Interviewer: The target is Polyketide cyclase / dehydrase and lipid transport, possibly just one domain of it.

Target sequence: MSTDPVARLRVMAAGLGAALYAEERIALPYEQVWAVASDLSGELPYLIPLLREFRVPPGDSDRKTALAVGPLGTRDTFEVRLAPGWCLMQSGLVVGGMAAVREGDGTRFAMLGTTRPFALRPVQRAYTTLLGRRRARAFVRAVEQRARLRPPAD

Starting binder: MSDVEEIEEFFDEDFEVLEKMFKENKDDEEIKEKIREVVKAIRDIIEEAKKHKNVKYIFGLFPV

The predicted pose of the binder on its target:
Amino acid sequence: MSTDPVARLRVMAAGLGAALYAEERIALPYEQVWAVASDLSGELPYLIPLLREFRVPPGDSDRKTALAVGPLGTRDTFEVRLAPGWCLMQSGLVVGGMAAVREGDGTRFAMLGTTRPFALRPVQRAYTTLLGRRRARAFVRAVEQRARLRPPAD
Amino acid sequence: MSDVEEIEEFFDEDFEVLEKMFKENKDDEEIKEKIREVVKAIRDIIEEAKKHKNVKYIFGLFPV
Repeated sequence: MSTDPVARLRVMAAGLGAALYAEERIALPYEQVWAVASDLSGELPYLIPLLREFRVPPGDSDRKTALAVGPLGTRDTFEVRLAPGWCLMQSGLVVGGMAAVREGDGTRFAMLGTTRPFALRPVQRAYTTLLGRRRARAFVRAVEQRARLRPPAD
Repeated sequence: MSDVEEIEEFFDEDFEVLEKMFKENKDDEEIKEKIREVVKAIRDIIEEAKKHKNVKYIFGLFPV
């Protein structure tokens, strides 16, 4: 009963318009890649520039409220949904997401990031047009680099 | 490193990319105008940070 979460994220990114989006193969096993992406408190500060802390409360819920902390006292609250191969994080202003699926002996990984449509300004569209793919691919490279640092599972 | 310097360092990479794009597209006035627009927007964000205004740009990888 798994729907392809990468395809789901791809459709969502298209519907949001000016989202930063990248979808790439990572030549590492799915379990190793998703261990990084799903470790939100431990890894997001290494994956997202200018994110100093991402506090996810303890518990088993697949729906959580997280606190994001950045420079200059910046704070924002995110509703987080986390499931195998799927993560969506939403605040009042921004949407972020990740998806992963097994692809042979590697992983197909995708990310999106954007402001919510009512907050999107023309300059943000210009930024995304010029730099968006590069920034999105840099995120995927960061996930890969962090995954390579993890010891293999047994 | 101060908070402002961290924000500036993040955007330094963008400035390097935009400069290269500007040089590579000298005959495309539409792209050059978009580059100028984005450079100005980034500099405005940095100026707001120097005034210690509340800045929520980091979570979307883009200023809001």

Designer: All structures and binding outcomes here come from computed predictions, not measurements.

Interviewer: The first trial changes the binder's aspartate 14 to lysine and phenylalanine 59 to tryptophan. What do the old residues touch?

Designer: Asp14 forms a salt bridge with the target's Arg135, hydrogen-bonds to Tyr127 and touches Leu131. Phe59 lies on target strand residues including Ala68, Val69 and Thr74. The variant comes out far behind in the prediction. Trp59 reaches Leu51, but the binder shifts and Lys14 sits near the like-charged Arg135. Repulsion may contribute in this pose, though neither replacement is isolated.

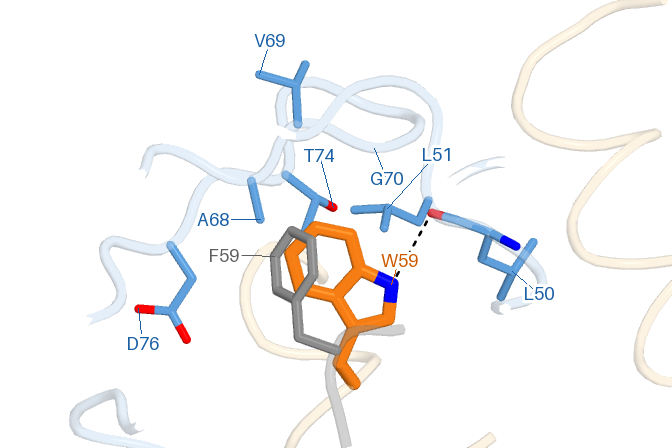
Phenylalanine 59 to tryptophan near Leu51, Val69 and Thr74, with the old side chain gray, the new orange and target residues blue. Each close-up shows one of several predicted models, with close polar atoms joined by dashes; only those that persist from model to model count as bonds in the text.

Interviewer: What about glutamate 13 to tyrosine with isoleucine 35 to valine?

Designer: Glu13 pairs with the target's Arg134, while Ile35 grazes Leu130. Predicted affinity falls. Both new residues make only marginal contact, so the lost salt bridge is a plausible cause.

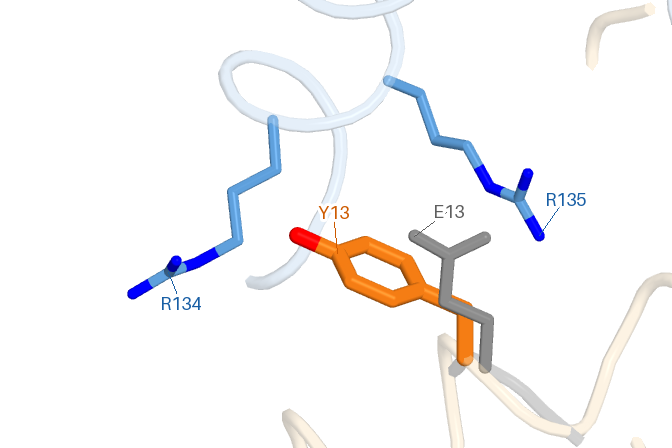
Glutamate 13 to tyrosine beside the target's Arg134 and Arg135.

Interviewer: And leucine 18 to valine, alanine 41 to glutamine and phenylalanine 59 to glycine?

Designer: Leu18 rests on the target's Leu130 and Leu131, Ala41 on Val123, and Phe59 on the strands. This is predicted to bind worse. Gln41 keeps its partner, but Val18 loses Leu130, Gly59 holds nothing steadily and the pose moves. Less hydrophobic surface is probably buried.

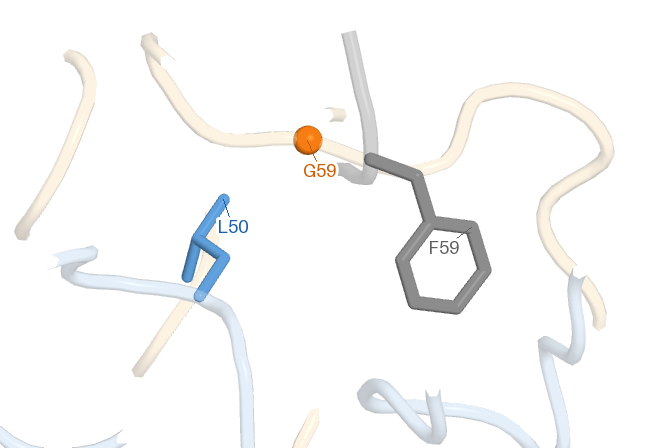
Phenylalanine 59 to glycine near the target's Leu50, with the old binder laid onto the new pose.

Interviewer: Next are alanine 41 to phenylalanine, phenylalanine 59 to tryptophan and glycine 60 to phenylalanine.

Designer: Ala41 and Phe59 have those same partners, and Gly60 hardly meets the target's Val94. The predicted effect is positive, and this becomes the best design so far. Phe41 spans Val123, Gln124 and Tyr127, Trp59 adds Leu51 and Gly70, and Phe60 meets Gln124. Larger rings likely fill spare room, though the credit is shared.

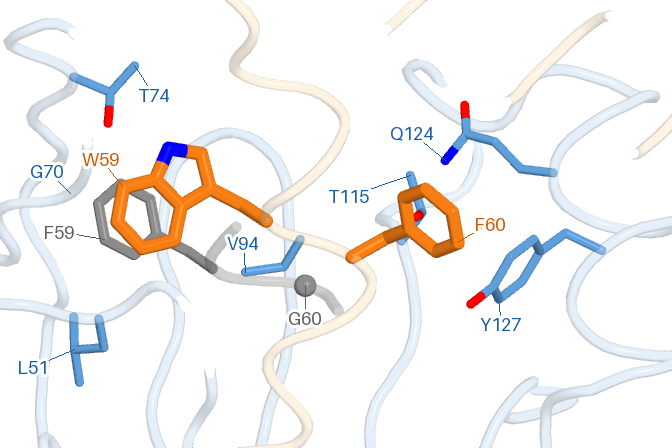
Phenylalanine 59 to tryptophan and glycine 60 to phenylalanine among the target's Leu51, Thr74 and Gln124.

Interviewer: How about aspartate 14 to arginine, methionine 21 to threonine and valine 38 to proline?

Designer: Asp14 holds the target's Tyr127 and Arg135, Met21 touches Leu130, and Val38 meets Ala126, Tyr127 and Leu130. The result is far inferior by the score. No reliable arrangement emerges, so new contacts are unknown. Proline lacks the backbone hydrogen a helix needs and may disrupt the binder's second helix.

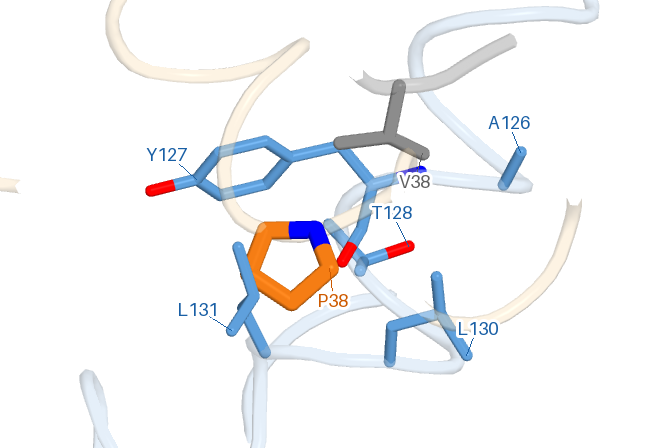
Valine 38 to proline near the target's Ala126, Tyr127 and Leu130, laid onto the earlier pose.

Interviewer: What happens with phenylalanine 11 to histidine and lysine 34 to asparagine?

Designer: Phe11 only brushes the target's Tyr127, and Lys34 lies against Ala126 and Leu130. Predicted affinity falls sharply. The binder's placement is again uncertain, so contacts cannot explain it. Phe11 might support the binder's own fold, and asparagine is a poor helix former.

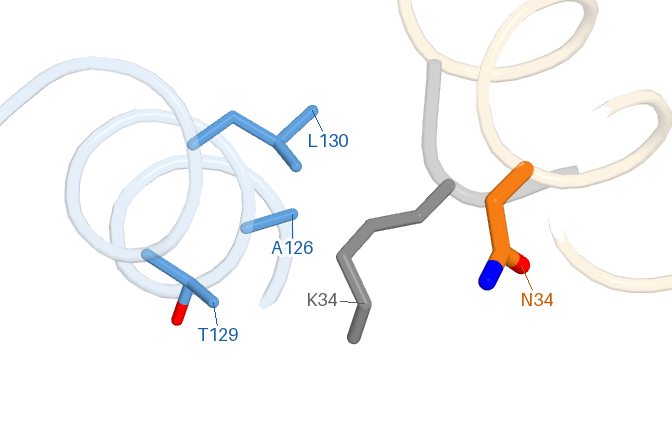
Lysine 34 to asparagine near the target's Ala126, Thr129 and Leu130, laid onto the earlier pose.

Interviewer: Then leucine 61 to phenylalanine and proline 63 to phenylalanine?

Designer: Leu61 touches the target's Tyr127, and Pro63 its Gly113. The pair comes out ahead in the prediction and is carried forward. Phe61 keeps Tyr127, while Phe63 settles among Ile48, Phe78, Met89, Val94 and Gly96. Filling that greasy pocket is a likely benefit, although the replacements are not separated.

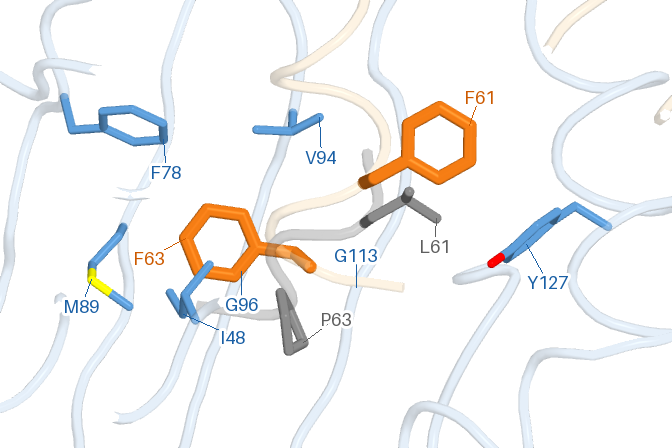
Leucine 61 and proline 63, each to phenylalanine, with the target's Phe78, Met89, Val94 and Tyr127.

Interviewer: What of histidine 52 to leucine with phenylalanine 63 to tyrosine?

Designer: His52, in a binder loop, skims the target's Leu72, and Phe63 occupies that pocket. Predicted affinity is essentially unchanged, so Phe63 and His52 stay. Leu52 remains peripheral, and Tyr63 trades the pocket for Gly113. A new hydrogen bond from the binder's Tyr57 to the target's Arg121 may compensate, but the contacts don't settle it.

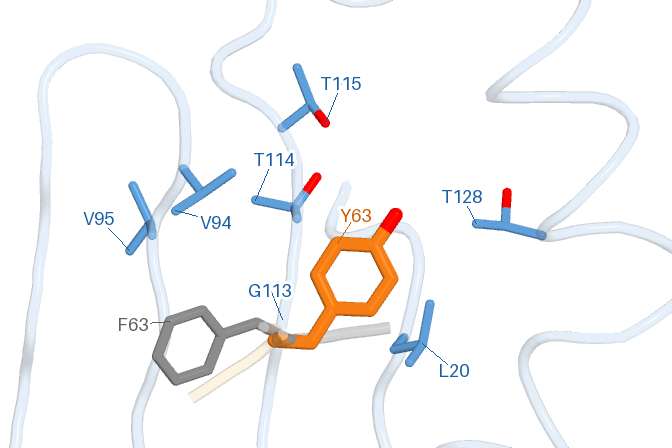
Phenylalanine 63 to tyrosine near the target's Val94, Val95 and Gly113.

Interviewer: And leucine 18 to isoleucine with phenylalanine 41 to methionine?

Designer: Leu18 contacts the target's Leu130 and Leu131, and Phe41 now rests on Leu120 and Val123. The predicted effect is strongly negative. Met41 exchanges Leu120 for Tyr127, and Ile18 loses Leu130, as valine did. Branching near the backbone may suit position 18 poorly, though these modest differences hardly explain so large a drop.

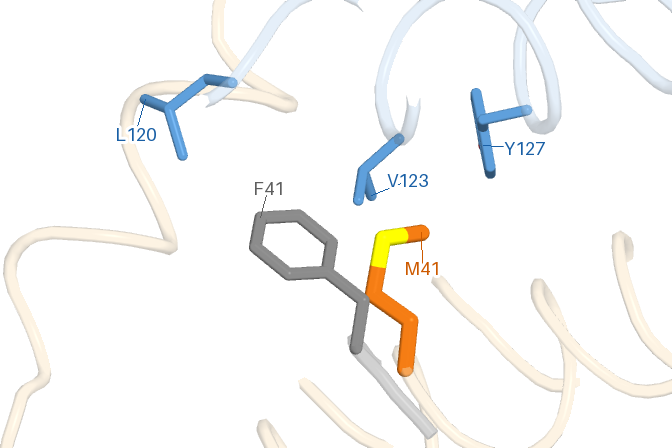
Phenylalanine 41 to methionine beside the target's Leu120, Val123 and Tyr127.

Interviewer: Now take aspartate 14 to lysine with valine 64 to phenylalanine.

Designer: Asp14 still engages the target's Tyr127, Leu131 and Arg135, and Val64 touches Tyr127. This is superior by the score and becomes the best design so far. Phe64 reaches Leu20, Gly113, Thr114, Thr115 and Gln124, and its backbone hydrogen-bonds to Tyr127 and Arg135. Lys14 keeps a hydrogen bond to Tyr127. The ring's broad fit may outweigh the salt bridges lost at binder positions 13 and 14. Lysine's own effect is unclear, but it can evidently be accommodated.

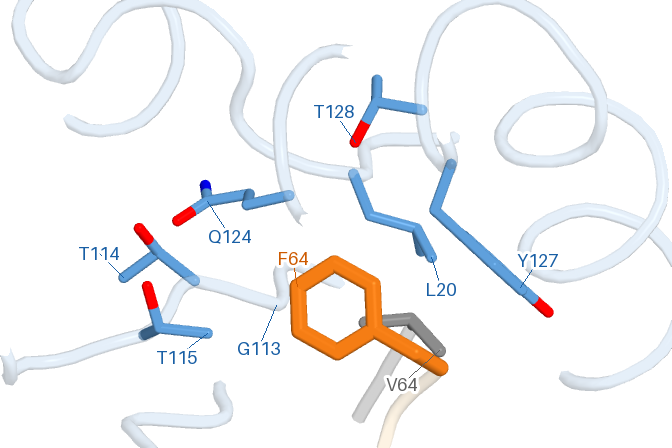
Valine 64 to phenylalanine among the target's Leu20, Thr115, Gln124 and Tyr127.

Interviewer: How do lysine 34 to leucine, tyrosine 57 to lysine and phenylalanine 62 to leucine fare?

Designer: Lys34 lies along the target's Ala126, Thr129 and Leu130, Tyr57 on Leu93 and Leu120, and Phe62 among Ile48, Leu51, Phe54 and Phe78. The variant is predicted to bind much worse. The binder moves, Leu34 and Lys57 find no stable partners, and Leu62 misses both target phenylalanines. Several anchors probably loosen together.

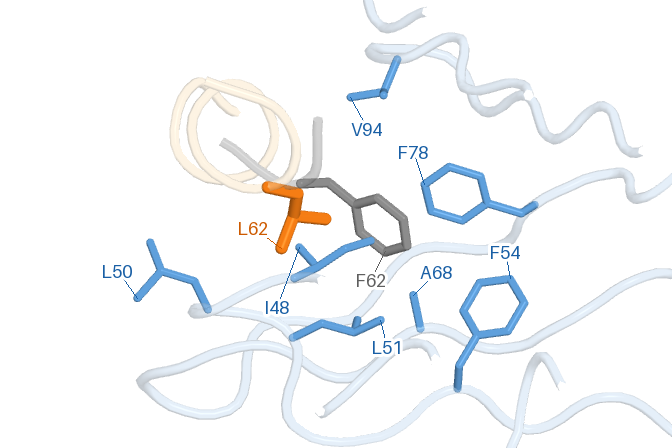
Phenylalanine 62 to leucine near the target's Ile48, Leu51, Phe54 and Phe78.

Interviewer: What about phenylalanine 61 to valine with phenylalanine 62 to leucine?

Designer: Phe61 leans on the target's Tyr127, and Phe62 fills the cluster around Phe54. This comes out behind in the prediction. Val61 has no lasting contact, and Leu62 sits by Leu50 and Pro71 instead. Hydrophobicity alone seems insufficient without the rings' reach.

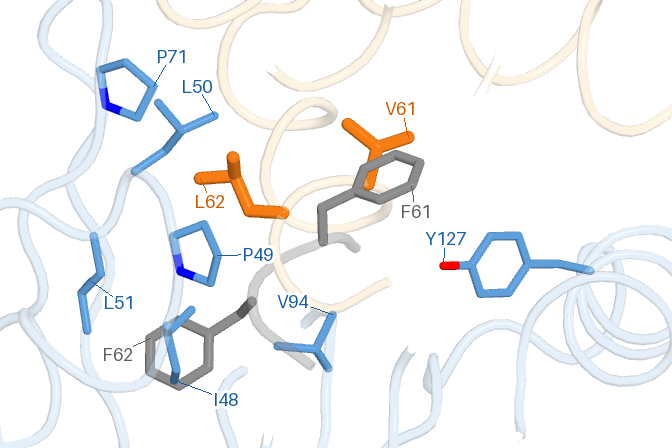
Phenylalanine 61 to valine and phenylalanine 62 to leucine near the target's Leu50, Pro71 and Tyr127.

Interviewer: And isoleucine 58 to alanine, phenylalanine 61 to tyrosine and phenylalanine 62 to asparagine?

Designer: Ile58 touches the target's Leu50, and the rings have the partners just described. Predicted affinity falls steeply. Tyr61 retains Tyr127, but Ala58 disengages and Asn62 meets only Leu50. A small polar amide is presumably a poor substitute in that oily cluster.

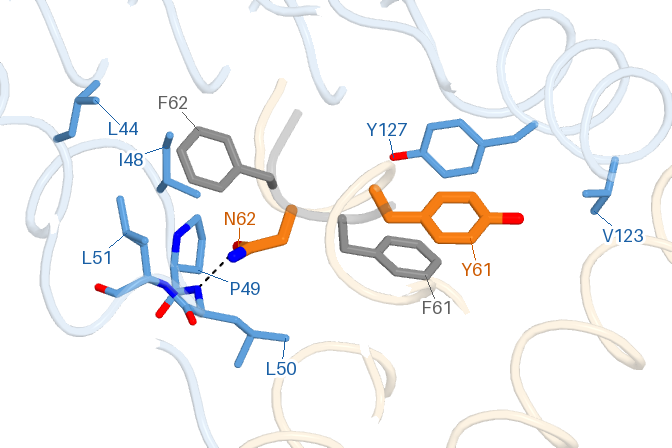
Phenylalanine 61 to tyrosine and phenylalanine 62 to asparagine near the target's Leu50, Leu51 and Tyr127.

Interviewer: What follows from isoleucine 7 to valine with tryptophan 59 to tyrosine?

Designer: Ile7 covers the target's Pro71 and Leu72. Trp59 stretches from Leu51 across the strands and hydrogen-bonds to Thr74. The predicted effect is negative. Val7 loses Leu72, and Tyr59 gives up Leu51, Val69 and Gly70 while gaining hydrogen bonds to the target backbone. Those bonds apparently don't repay the lost packing.

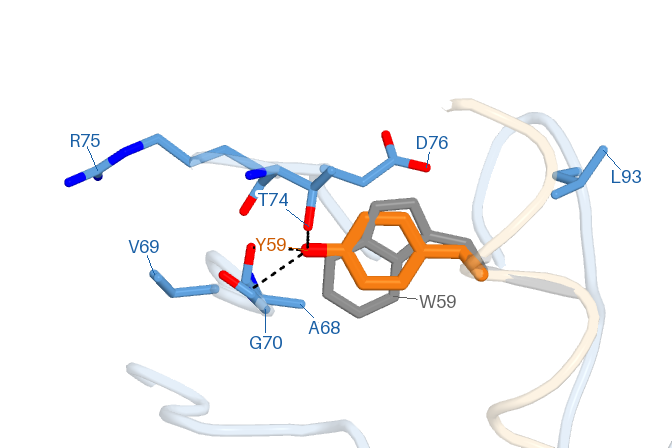
Tryptophan 59 to tyrosine beside the target's Ala68, Val69, Thr74 and Asp76.

Interviewer: And glutamate 6 to lysine with isoleucine 35 to valine?

Designer: Glu6 touches the target's Leu50 and forms a salt bridge with Arg52, while Ile35 now rests on Leu130. The pair is inferior by the score. Val35 keeps Leu130, but Lys6 puts positive charge beside Arg52. Repulsion is plausible, though Val35 appeared in an earlier setback and may contribute.

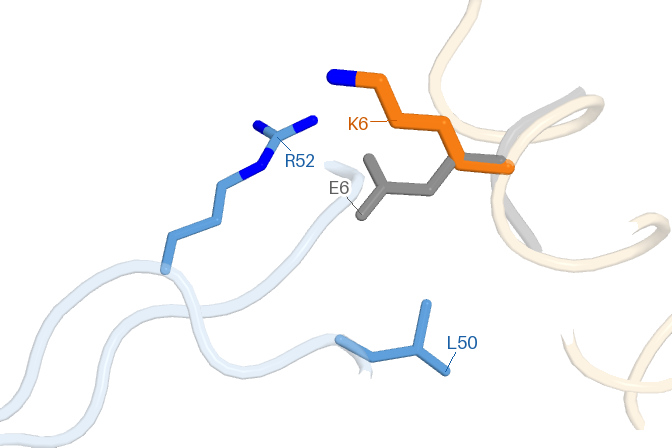
Glutamate 6 to lysine beside the target's Leu50 and Arg52.

Interviewer: What about aspartate 3 to methionine, tyrosine 57 to phenylalanine and phenylalanine 64 to glutamine?

Designer: Asp3 pairs with the target's Arg52 and hydrogen-bonds to Leu72's backbone. Tyr57 touches Leu93 and Leu120, and Phe64 sits between Leu20, Thr115 and Tyr127. This is predicted to bind worse. Phe57 keeps its partners, but Met3 loses both polar links. Gln64 hydrogen-bonds to Gln124 yet leaves Gly113, Thr114 and Thr115. Either loss could be responsible.

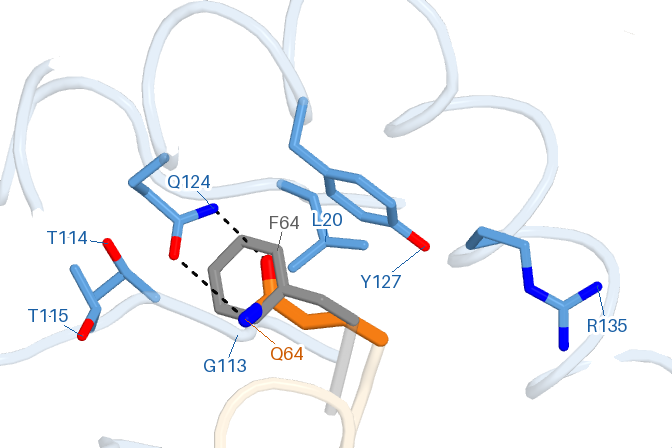
Phenylalanine 64 to glutamine among the target's Leu20, Thr115, Gln124 and Tyr127.

Interviewer: Which design is best overall?

Designer: The one that adds Lys14 and Phe64 to the earlier Phe41, Trp59, Phe60, Phe61 and Phe63. It comes out far ahead of the start in the prediction, with a confidently modelled interface.

Final binder: MSDVEEIEEFFDEKFEVLEKMFKENKDDEEIKEKIREVVKFIRDIIEEAKKHKNVKYIWFFFFF

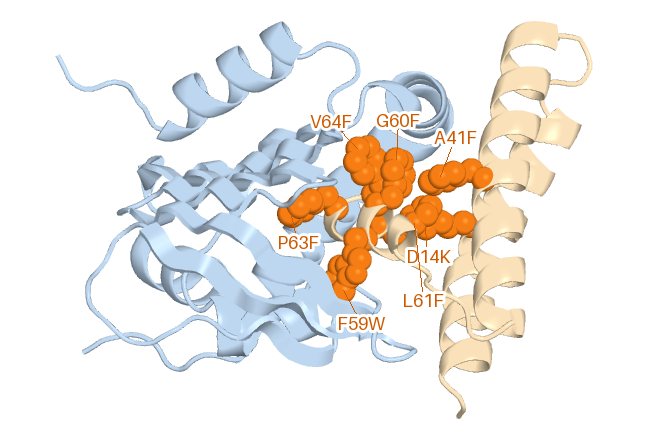
The final complex, with the target pale blue, the binder pale orange and side chains that differ from the start as orange spheres.

Interviewer: So what does this target want from a binder?

Designer: The predictions favor large aromatic side chains at the binder's C-terminal end. Trp59 covers the target's strands, Phe60 and Phe61 meet Tyr127, Phe62 and Phe63 fill hydrophobic pockets around Phe78, and Phe64 reaches Leu20 and Thr115. Tyrosine at 63 appears tolerable.

Against the target's helix from Leu120 to Leu131, they favor the binder's Leu18, Val38 and Phe41, plus the long side chain of Lys34. Near the target's Arg52, they favor acids at binder positions 3 and 6, with Ile7 covering Pro71 and Leu72.

They disfavor smaller or polar substitutes for the rings at 59, 62 and 64, positive charge beside Arg52, and proline within the second helix. Since the replacements came in groups, each single-position preference remains an inference.